Reading an antibody interface with a Bradyrhizobium DUF6894 protein

The starting design is an antibody Fv modelled against a DUF6894 domain-containing protein from Bradyrhizobium. It sits mainly on its heavy-chain loops: CDR-H1 and CDR-H3 lie along a target helix, while CDR-H2 reaches between that helix and the neighbouring strands. Every structure and outcome here is computed, and none is measured.

Target: MARYYFDLRDGAELFRDEEGVELPTVRAAEVEAVRALGGLVRDVEPAAEGRDMIIDVRNDDGPVSQVSLVFAINRHGSHS

Starting design: VH: QVQLQESGPGLVKPSQTLSLTCSFSGFSLSSYSVRAGWIRQPSGKGLEWLAYILVFNLKAYNPSLKSRLTISKDTSKNQVSLKITSVTAADTAVYFCARLRKGHFDYWGQGTLVTVSS VL: DIQMTQSTSSLSASVGDRVTITCRASQRINKGLAWYQQKPGKAVKLLIYYADRLQSGVPSRFSGSGSGTDYTLTISSLQQEDFATYFCQQSYNYPITFGQGTKLEIK

Co-folded model of the target and the binder:
Amino acid sequence: MARYYFDLRDGAELFRDEEGVELPTVRAAEVEAVRALGGLVRDVEPAAEGRDMIIDVRNDDGPVSQVSLVFAINRHGSHS
Amino acid sequence: QVQLQESGPGLVKPSQTLSLTCSFSGFSLSSYSVRAGWIRQPSGKGLEWLAYILVFNLKAYNPSLKSRLTISKDTSKNQVSLKITSVTAADTAVYFCARLRKGHFDYWGQGTLVTVSS
Amino acid sequence: DIQMTQSTSSLSASVGDRVTITCRASQRINKGLAWYQQKPGKAVKLLIYYADRLQSGVPSRFSGSGSGTDYTLTISSLQQEDFATYFCQQSYNYPITFGQGTKLEIK
């Protein structure tokens, strides 16, 4: 078990995780970050045509991993 | 059906800590997509956002109050809590919990009045 | 912080009137705006999100419009039950902020 911190950047919104979560491994922390990004993308506003979200995973010794999710809607032909 | 219910002390003395709890039904705080938060309204006045909590233990606080606020969640009880330390009469208000989705508060509790008085 | 200004604090109108309530942001908020209704003794209700999207269960006489810094809530035919205070809210930037409210009084 170690304490992992999940700093989120969601467009212009920045969240620093000052409390952390106890997890058994680095891989468990990375899986949680992926699942969190998946949930966040499901809550994207209806008019969104793209999103750029990043979770920086840290432990008490510093950076461990970065997990990102980017989507974009690129339309072909003019339509609304 | 989504429902939120605040629970609070009613009366708190100055300098003490105000503690509030919100119980949720009809959705789960363990969902990665859900944010929950607190808004207050002094009598006859506007709404003031206090805090919200989201995935993991990520939190956002109103900067003017951040040093006195603590938000937390208990996903096993489907509850969110707020503490406000060192209260004064200026903290007298109706306190609402609400669900934040897609940048807006789509469901609100009925509110609980907290009065700070000697 | 983004300041939300509702220039009218109180507005009187008659049943059947078309009513417009305005909200101005101190900077562009890219339609990151919601409208709420508060009635005495009742929970706050979401009416409009993302500036112009009607929340489920809200009567179609309510509509929202605007872009940039200027936003409006319109009630196309005022009903007796629409007596309430109306707030705008931005979530485009941290912190979340509300307008000070517009009290709609039925004459």
């Amino acid at each position: 078990m170690a304490r992992y911190y999940f700093d989120l950047r969601d467009g212009a919104e920045l969240f620093r995780d000052e409390e952390g979560v106890e997890l058994p491994t680095v891989r468990a922390a990375e899986v949680e970050a992926v699942r969190a990004l998946g949930g966040l993308v499901r809550d994207v506003e209806p008019a969104a045509e793209g999103r750029d979200m990043i979770i920086d995973v840290r432990n008490d010794d510093g950076p461990v991993s970065q997990v990102s999710l980017v989507f974009a809607i690129n339309r072909h032909g003019s339509h609304s | 059906q989504v429902q939120l219910q605040e629970s609070g002390p009613g009366l708190v003395k100055p300098s003490q800590t105000l503690s509030l709890t919100c119980s949720f039904s009809g959705f789960s705080l363990s969902s990665y997509s859900v944010r929950a938060g607190w808004i207050r309204q002094p009598s006859g006045k506007g709404l003031e956002w206090l805090a919200y909590i989201l995935v993991f233990n990520l939190k956002a606080y109103n900067p003017s109050l951040k040093s006195r606020l603590t938000i937390s969640k208990d996903t096993s009880k489907n509850q969110v809590s707020l503490k406000i330390t060192s209260v004064t009469a200026a903290d007298t208000a109706v306190y609402f919990c609400a669900r934040l989705r897609k940048g807006h508060f789509d469901y609100w509790g009925q509110g609980t009045l907290v009065t700070v008085s000697s | 912080d983004i300041q939300m200004t509702q220039s009218t604090s109180s507005l009187s109108a008659s049943v059947g009137d078309r009513v417009t309530i305005t909200c101005r942001a101190s900077q562009r908020i890219n339609k990151g705006l919601a409208w709420y209704q508060q009635k005495p003794g009742k929970a706050v209700k979401l009416l409009i999100y993302y500036a112009d999207r009607l929340q489920s269960g809200v009567p179609s006489r309510f509509s929202g419009s605007g872009s940039g810094t200027d936003y409006t809530l319109t009630i196309s035919s005022l009903q007796q039950e629409d007596f309430a205070t109306y707030f705008c809210q931005q979530s485009y930037n941290y912190p979340i902020t509300f307008g000070q409210g517009t009290k709609l009084e039925i004459k």

Residues are numbered sequentially along each chain, not by an antibody scheme. Each round mutates the reference, the best design so far, and is judged against it.

Is the antibody predicted to bind better with heavy-chain F56G + light-chain Y94N? No, far worse. Heavy-chain Phe56 in CDR-H2 rests against target Phe6, Glu32 and Ala36, while light-chain Tyr94 in CDR-L3 has no consistent partner. The variant cannot be placed reliably. Losing a ring that spans strand and helix is a plausible cause, but this round cannot separate the mutations.

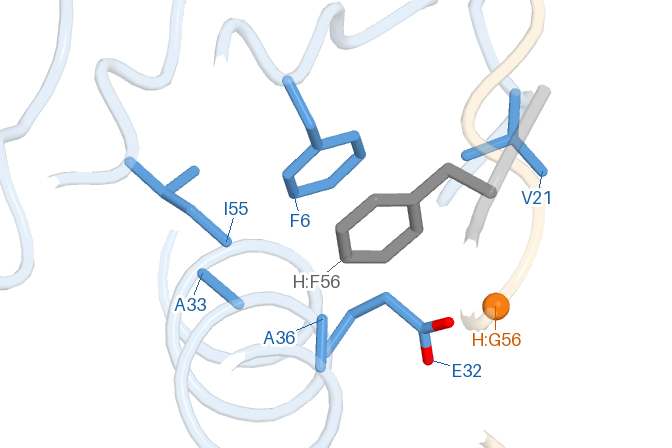
Heavy-chain F56G near target Phe6, Glu32 and Ala36, with the old side chain gray, the new residue orange and the target's residues blue. These views use one predicted model apiece and draw its polar contacts as dashes; the text goes by what most predictions agree on, which may be fewer bonds.

Is heavy-chain F56V + K59H predicted to enhance affinity, reduce it or leave it alone? It is modelled as strongly affinity-reducing. No dependable arrangement emerges. Valine is hydrophobic but probably too short to replace the Phe56 ring, and mostly neutral histidine is a poor substitute for Lys59 in its salt bridge with target Glu19.

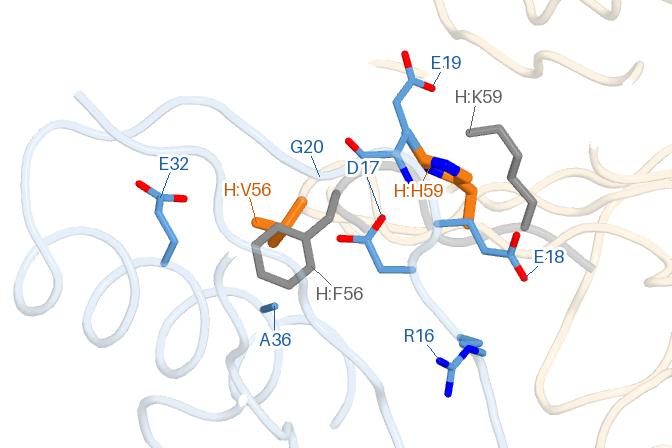
Heavy-chain F56V + K59H beside target Asp17, Glu19, Glu32 and Ala36.

What is heavy-chain V55F + N57D expected to do to binding? Likely diminish it. In CDR-H2, Val55 touches target Ala36, and phenylalanine reaches Leu40 as well. Asn57 grazes target Glu19, whereas aspartate grazes Asp17. The antibody shifts, gaining hydrogen bonds to the target backbone at Arg16 and Glu18, but heavy-chain Tyr32 loses its hydrogen bond to target Glu32 and heavy-chain Leu58 leaves target Leu8. Either the extra bulk or a negative charge beside an acidic loop could drive this trade.

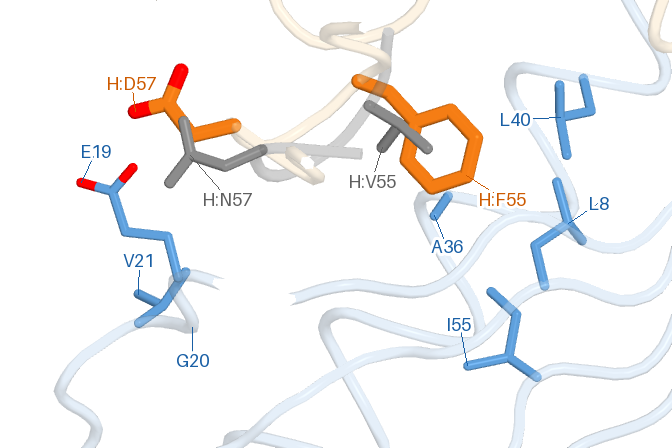
Heavy-chain V55F + N57D with target Leu8, Glu19, Ala36 and Leu40.

Where does heavy-chain Y32T stand in predicted binding? Far behind the reference. Tyr32 in CDR-H1 lies on Arg35 and Ala36 of the target helix and hydrogen-bonds to its Glu32. The variant finds no convincing position. Threonine keeps a hydroxyl but presumably lacks the reach and flat surface needed here.

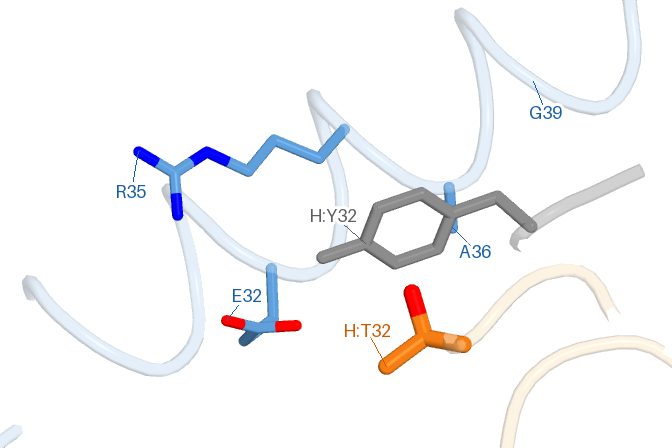
Heavy-chain Y32T, laid onto the earlier design's pose, beside target Glu32, Arg35 and Ala36.

Does modelled binding improve with heavy-chain F56G + light-chain G32N? No, it is far worse. Light-chain Gly32 in CDR-L1 has no lasting contact to lose, while the ring against target Phe6, Glu32 and Ala36 is removed again. The placement is uncertain. Suspicion of the shared mutation grows, although it is not isolated.

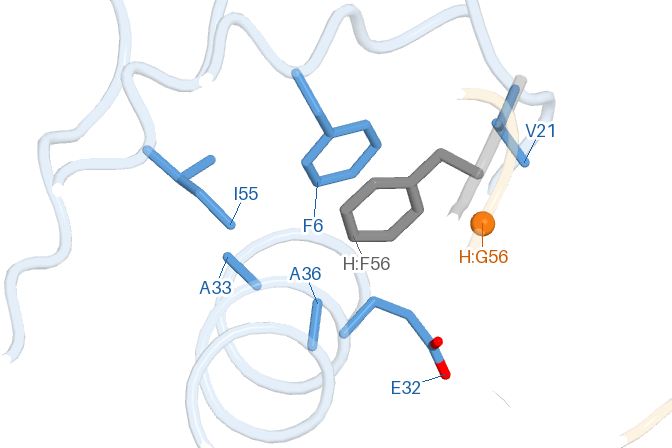
Heavy-chain F56G, laid onto the earlier design's pose, near target Phe6, Glu32 and Ala36.

How should the computed effect of heavy-chain R35H be categorised? Strongly affinity-reducing. This CDR-H1 arginine forms salt bridges with target Asp10 and Glu13. Histidine, shorter and largely uncharged, probably cannot sustain them, and the model gives no trustworthy complex.

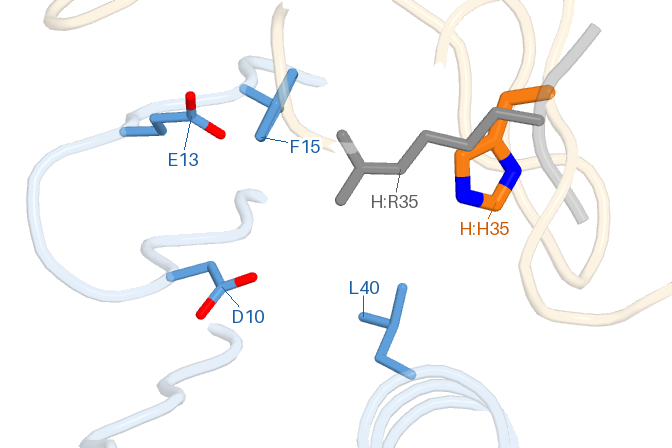
Heavy-chain R35H with target Asp10, Glu13 and Phe15.

What is heavy-chain R35Y + N57Y likely to do to binding? Diminish it, according to the prediction. Tyrosine removes the charge facing target Asp10 and Glu13, and another replaces the asparagine that brushes target Glu19. Without a reliable structure, the contacts cannot explain why the penalty is milder than for R35H.

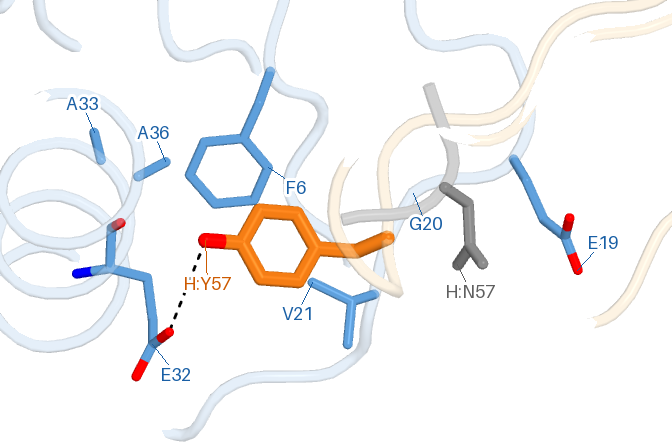
Heavy-chain N57Y near target Phe6, Glu19 and Val21.

Where does heavy-chain Y32W + N57A fall in modelled binding? Far behind the reference, with no well-defined placement. Tryptophan is aromatic but bulkier than tyrosine and lacks its hydroxyl, so it may fit poorly at target Glu32. Alanine trims a residue only marginally in touch with target Glu19, though it may also contribute.

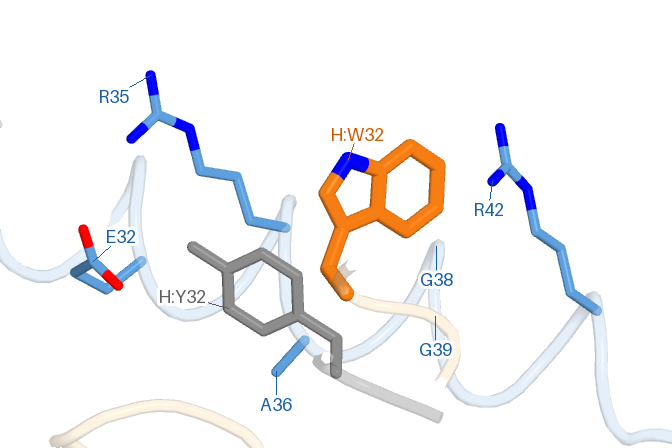
Heavy-chain Y32W beside target Glu32, Arg35, Ala36 and Gly39.

Is binding expected to be better with heavy-chain V55W? No, worse. Valine sits against target Ala36, and with tryptophan the fit becomes uncertain. Together with the earlier phenylalanine variant, this suggests little room for a large ring here.

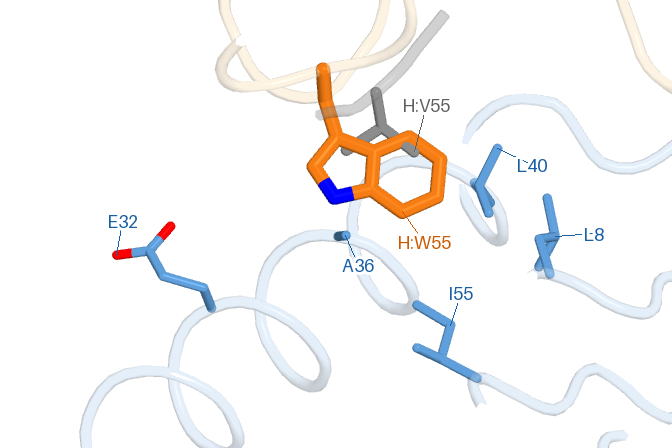
Heavy-chain V55W among target Leu8, Ala36 and Leu40.

Is heavy-chain Y32H + F56Y enhancing, reducing or neutral for predicted affinity? Affinity-reducing. Both original rings meet target Glu32 and Ala36, and the new contacts are unresolved. Histidine may fall short of the glutamate, or the added hydroxyl may be unwelcome near target Phe6.

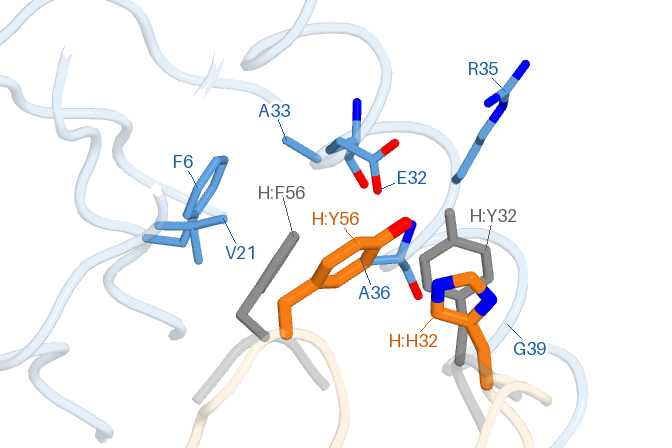
Heavy-chain Y32H + F56Y, laid onto the earlier design's pose, with target Phe6, Glu32, Arg35 and Ala36.

What is the expected effect of heavy-chain L58N + R101N on binding? Likely a loss. Leu58 in CDR-H2 covers target Leu8, Phe15 and Asp17, while Arg101 in CDR-H3 pairs with target Asp43. The variant has no clear docking position. Lost hydrophobic packing, lost charge or both could be responsible.

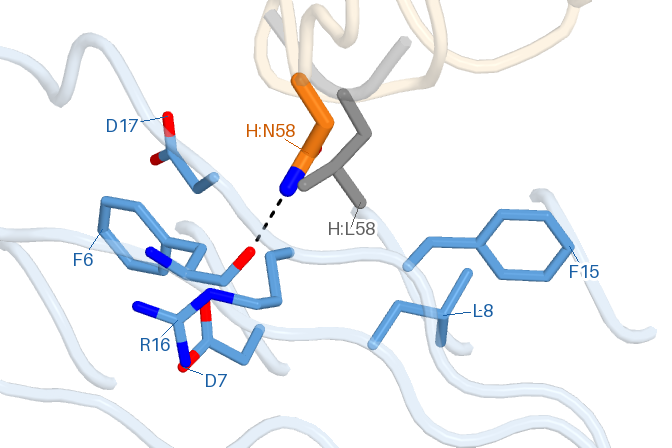
Heavy-chain L58N beside target Leu8, Phe15 and Asp17.

Where does the prediction place heavy-chain R35N + L54T? Far behind the reference. Asparagine cannot form the arginine's salt bridges to target Asp10 and Glu13, and threonine offers target Phe15 less hydrophobic surface than Leu54 does. Either could explain why no reliable complex appears.

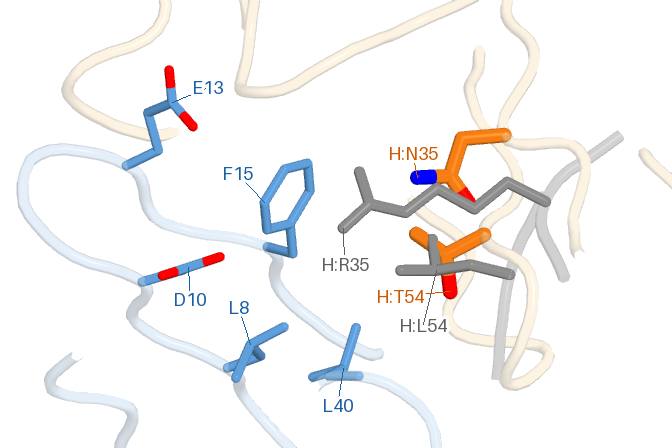
Heavy-chain R35N + L54T with target Asp10, Glu13 and Phe15.

Does heavy-chain Y32F give better computed binding? No, far worse. Only the hydroxyl is removed, yet the antibody can no longer be placed with confidence. The hydrogen bond to target Glu32 therefore appears important, which fits the threonine, tryptophan and histidine variants too.

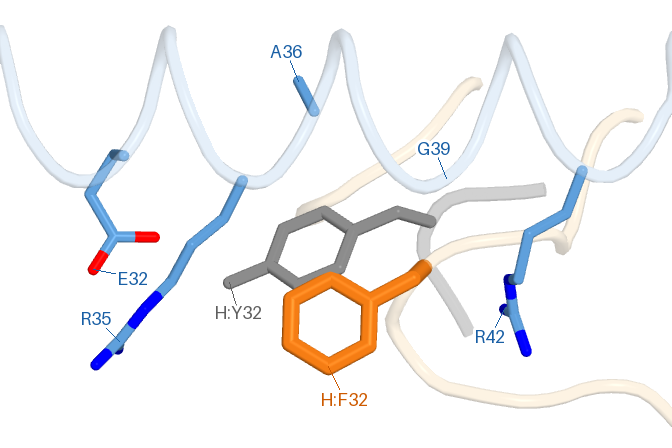
Heavy-chain Y32F beside target Glu32, Arg35 and Ala36.

Which category fits light-chain Y94N alone? Strongly affinity-enhancing in the prediction, and it becomes the reference. Where tyrosine has no stable contact, asparagine hydrogen-bonds to target Glu13. Its compact amide seems well placed to donate to that carboxylate. This also points to heavy-chain F56G as the problem in the first round: a helpful mutation can be hidden by its companion.

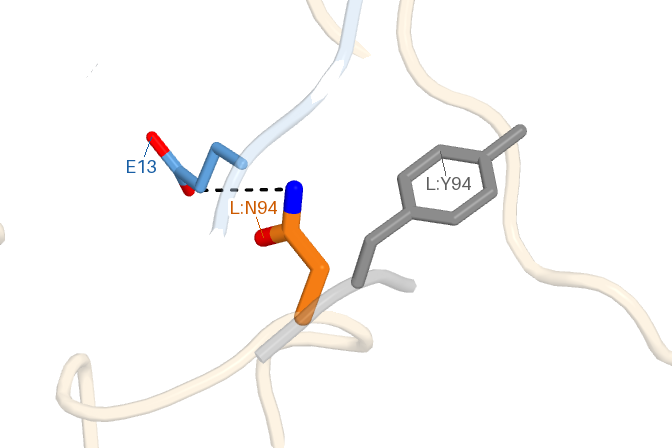
Light-chain Y94N beside target Glu13.

What is heavy-chain S33L expected to do to binding? Likely diminish it greatly. Ser33 in CDR-H1 sits against target Gly39, whereas leucine meets target Ala36 and the antibody moves. Heavy-chain Tyr32 loses its hydrogen bond to target Glu32, and heavy-chain Arg35 leaves target Asp10 and Glu13 for Leu40 and Asp43. A small side chain probably allows a close approach to the helix that leucine prevents. The reference is unchanged.

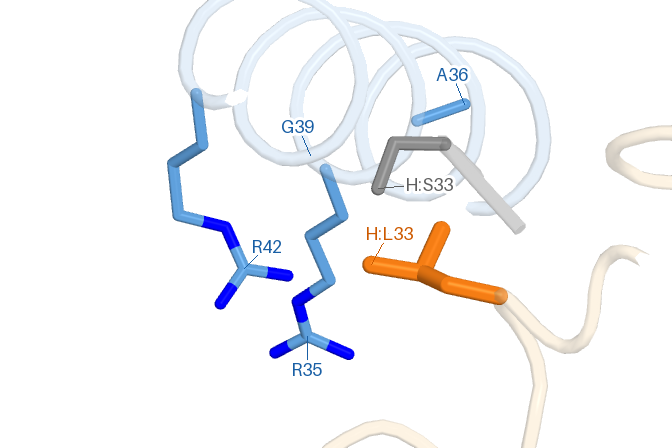
Heavy-chain S33L, with the old binder laid onto the new pose, near target Ala36, Gly39 and Arg42.

Where does light-chain Y49A + Y92F stand in predicted binding? Ahead of the reference, so both mutations are kept. Neither framework position 49 nor CDR-L3 position 92 holds a target contact before or after. Elsewhere, light-chain Tyr50 gains packing against target Pro46 and heavy-chain Val55 against target Ala36, while heavy-chain Arg35 loses its salt bridge to target Glu13. The effect may be indirect, and the contacts do not clearly explain it.

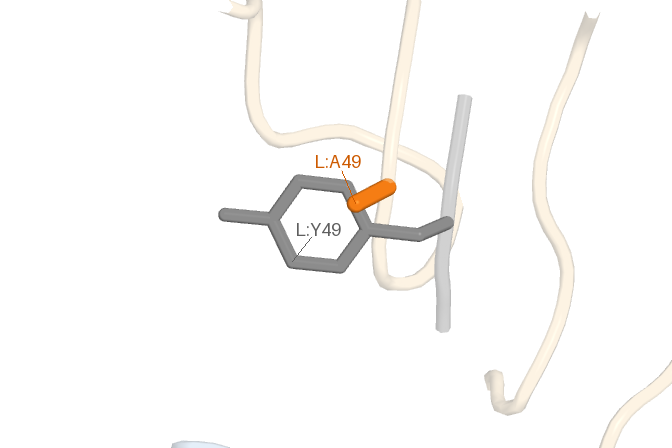
Light-chain Y49A, with no target residue close enough to be drawn.

Is the antibody predicted to bind better with heavy-chain S31D + L54F? Yes, better, and both are carried forward. Ser31 in CDR-H1 has no regular partner, but aspartate forms a salt bridge with target Arg42. Leu54 touches only target Phe15, while phenylalanine also reaches Leu8 and Leu40. Charge pairing and fuller coverage of a hydrophobic patch are both plausible gains, and their shares cannot be separated.

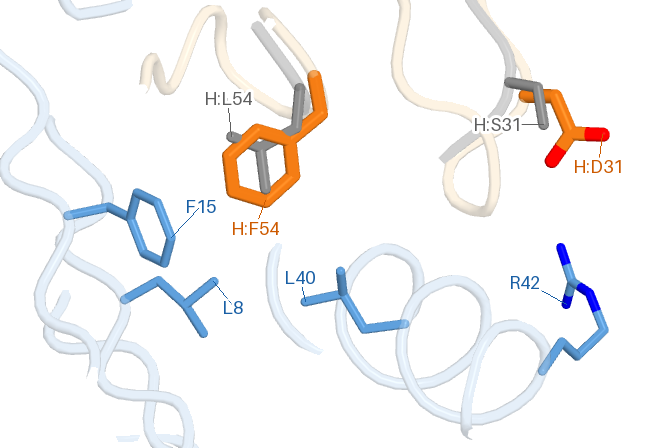
Heavy-chain S31D + L54F with target Leu8, Phe15, Leu40 and Arg42.

The best design overall carries heavy-chain S31D + L54F and light-chain Y49A + Y92F + Y94N. It is predicted to bind far better than the starting design, with a confidently modelled interface.

Final design: VH: QVQLQESGPGLVKPSQTLSLTCSFSGFSLSDYSVRAGWIRQPSGKGLEWLAYIFVFNLKAYNPSLKSRLTISKDTSKNQVSLKITSVTAADTAVYFCARLRKGHFDYWGQGTLVTVSS VL: DIQMTQSTSSLSASVGDRVTITCRASQRINKGLAWYQQKPGKAVKLLIAYADRLQSGVPSRFSGSGSGTDYTLTISSLQQEDFATYFCQQSFNNPITFGQGTKLEIK

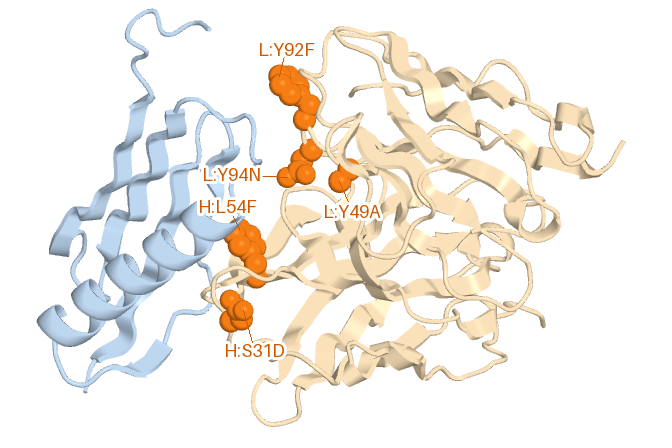
The whole final complex, with the target pale blue, the antibody pale orange and the side chains that differ from the start as orange spheres.

The predictions favor a binder that covers the hydrophobic surface between this target's helix and strands. Heavy-chain Phe54, Phe56 and Leu58 do that, together meeting target Phe6, Leu8, Phe15, Ala36 and Leu40. Along the helix, the preference is for tyrosine at heavy-chain 32, with its hydroxyl available to target Glu32, and a small residue at heavy-chain 33 opposite target Gly39.

Around that core, the predictions favor complementary polar groups: heavy-chain Asp31 for target Arg42, heavy-chain Asn57 and Lys59 for target Glu19, heavy-chain Arg101 and the Lys102 backbone for target Asp43, and light-chain Asn94 for target Glu13. Arginine also looks worth keeping at heavy-chain 35, since every variant replacing it falls behind, although its salt bridges are not among the final contacts. The models argue against bulk at heavy-chain 33 or 55, against even conservative replacement of heavy-chain Tyr32 and, on the evidence of paired mutations, against giving up heavy-chain Phe56.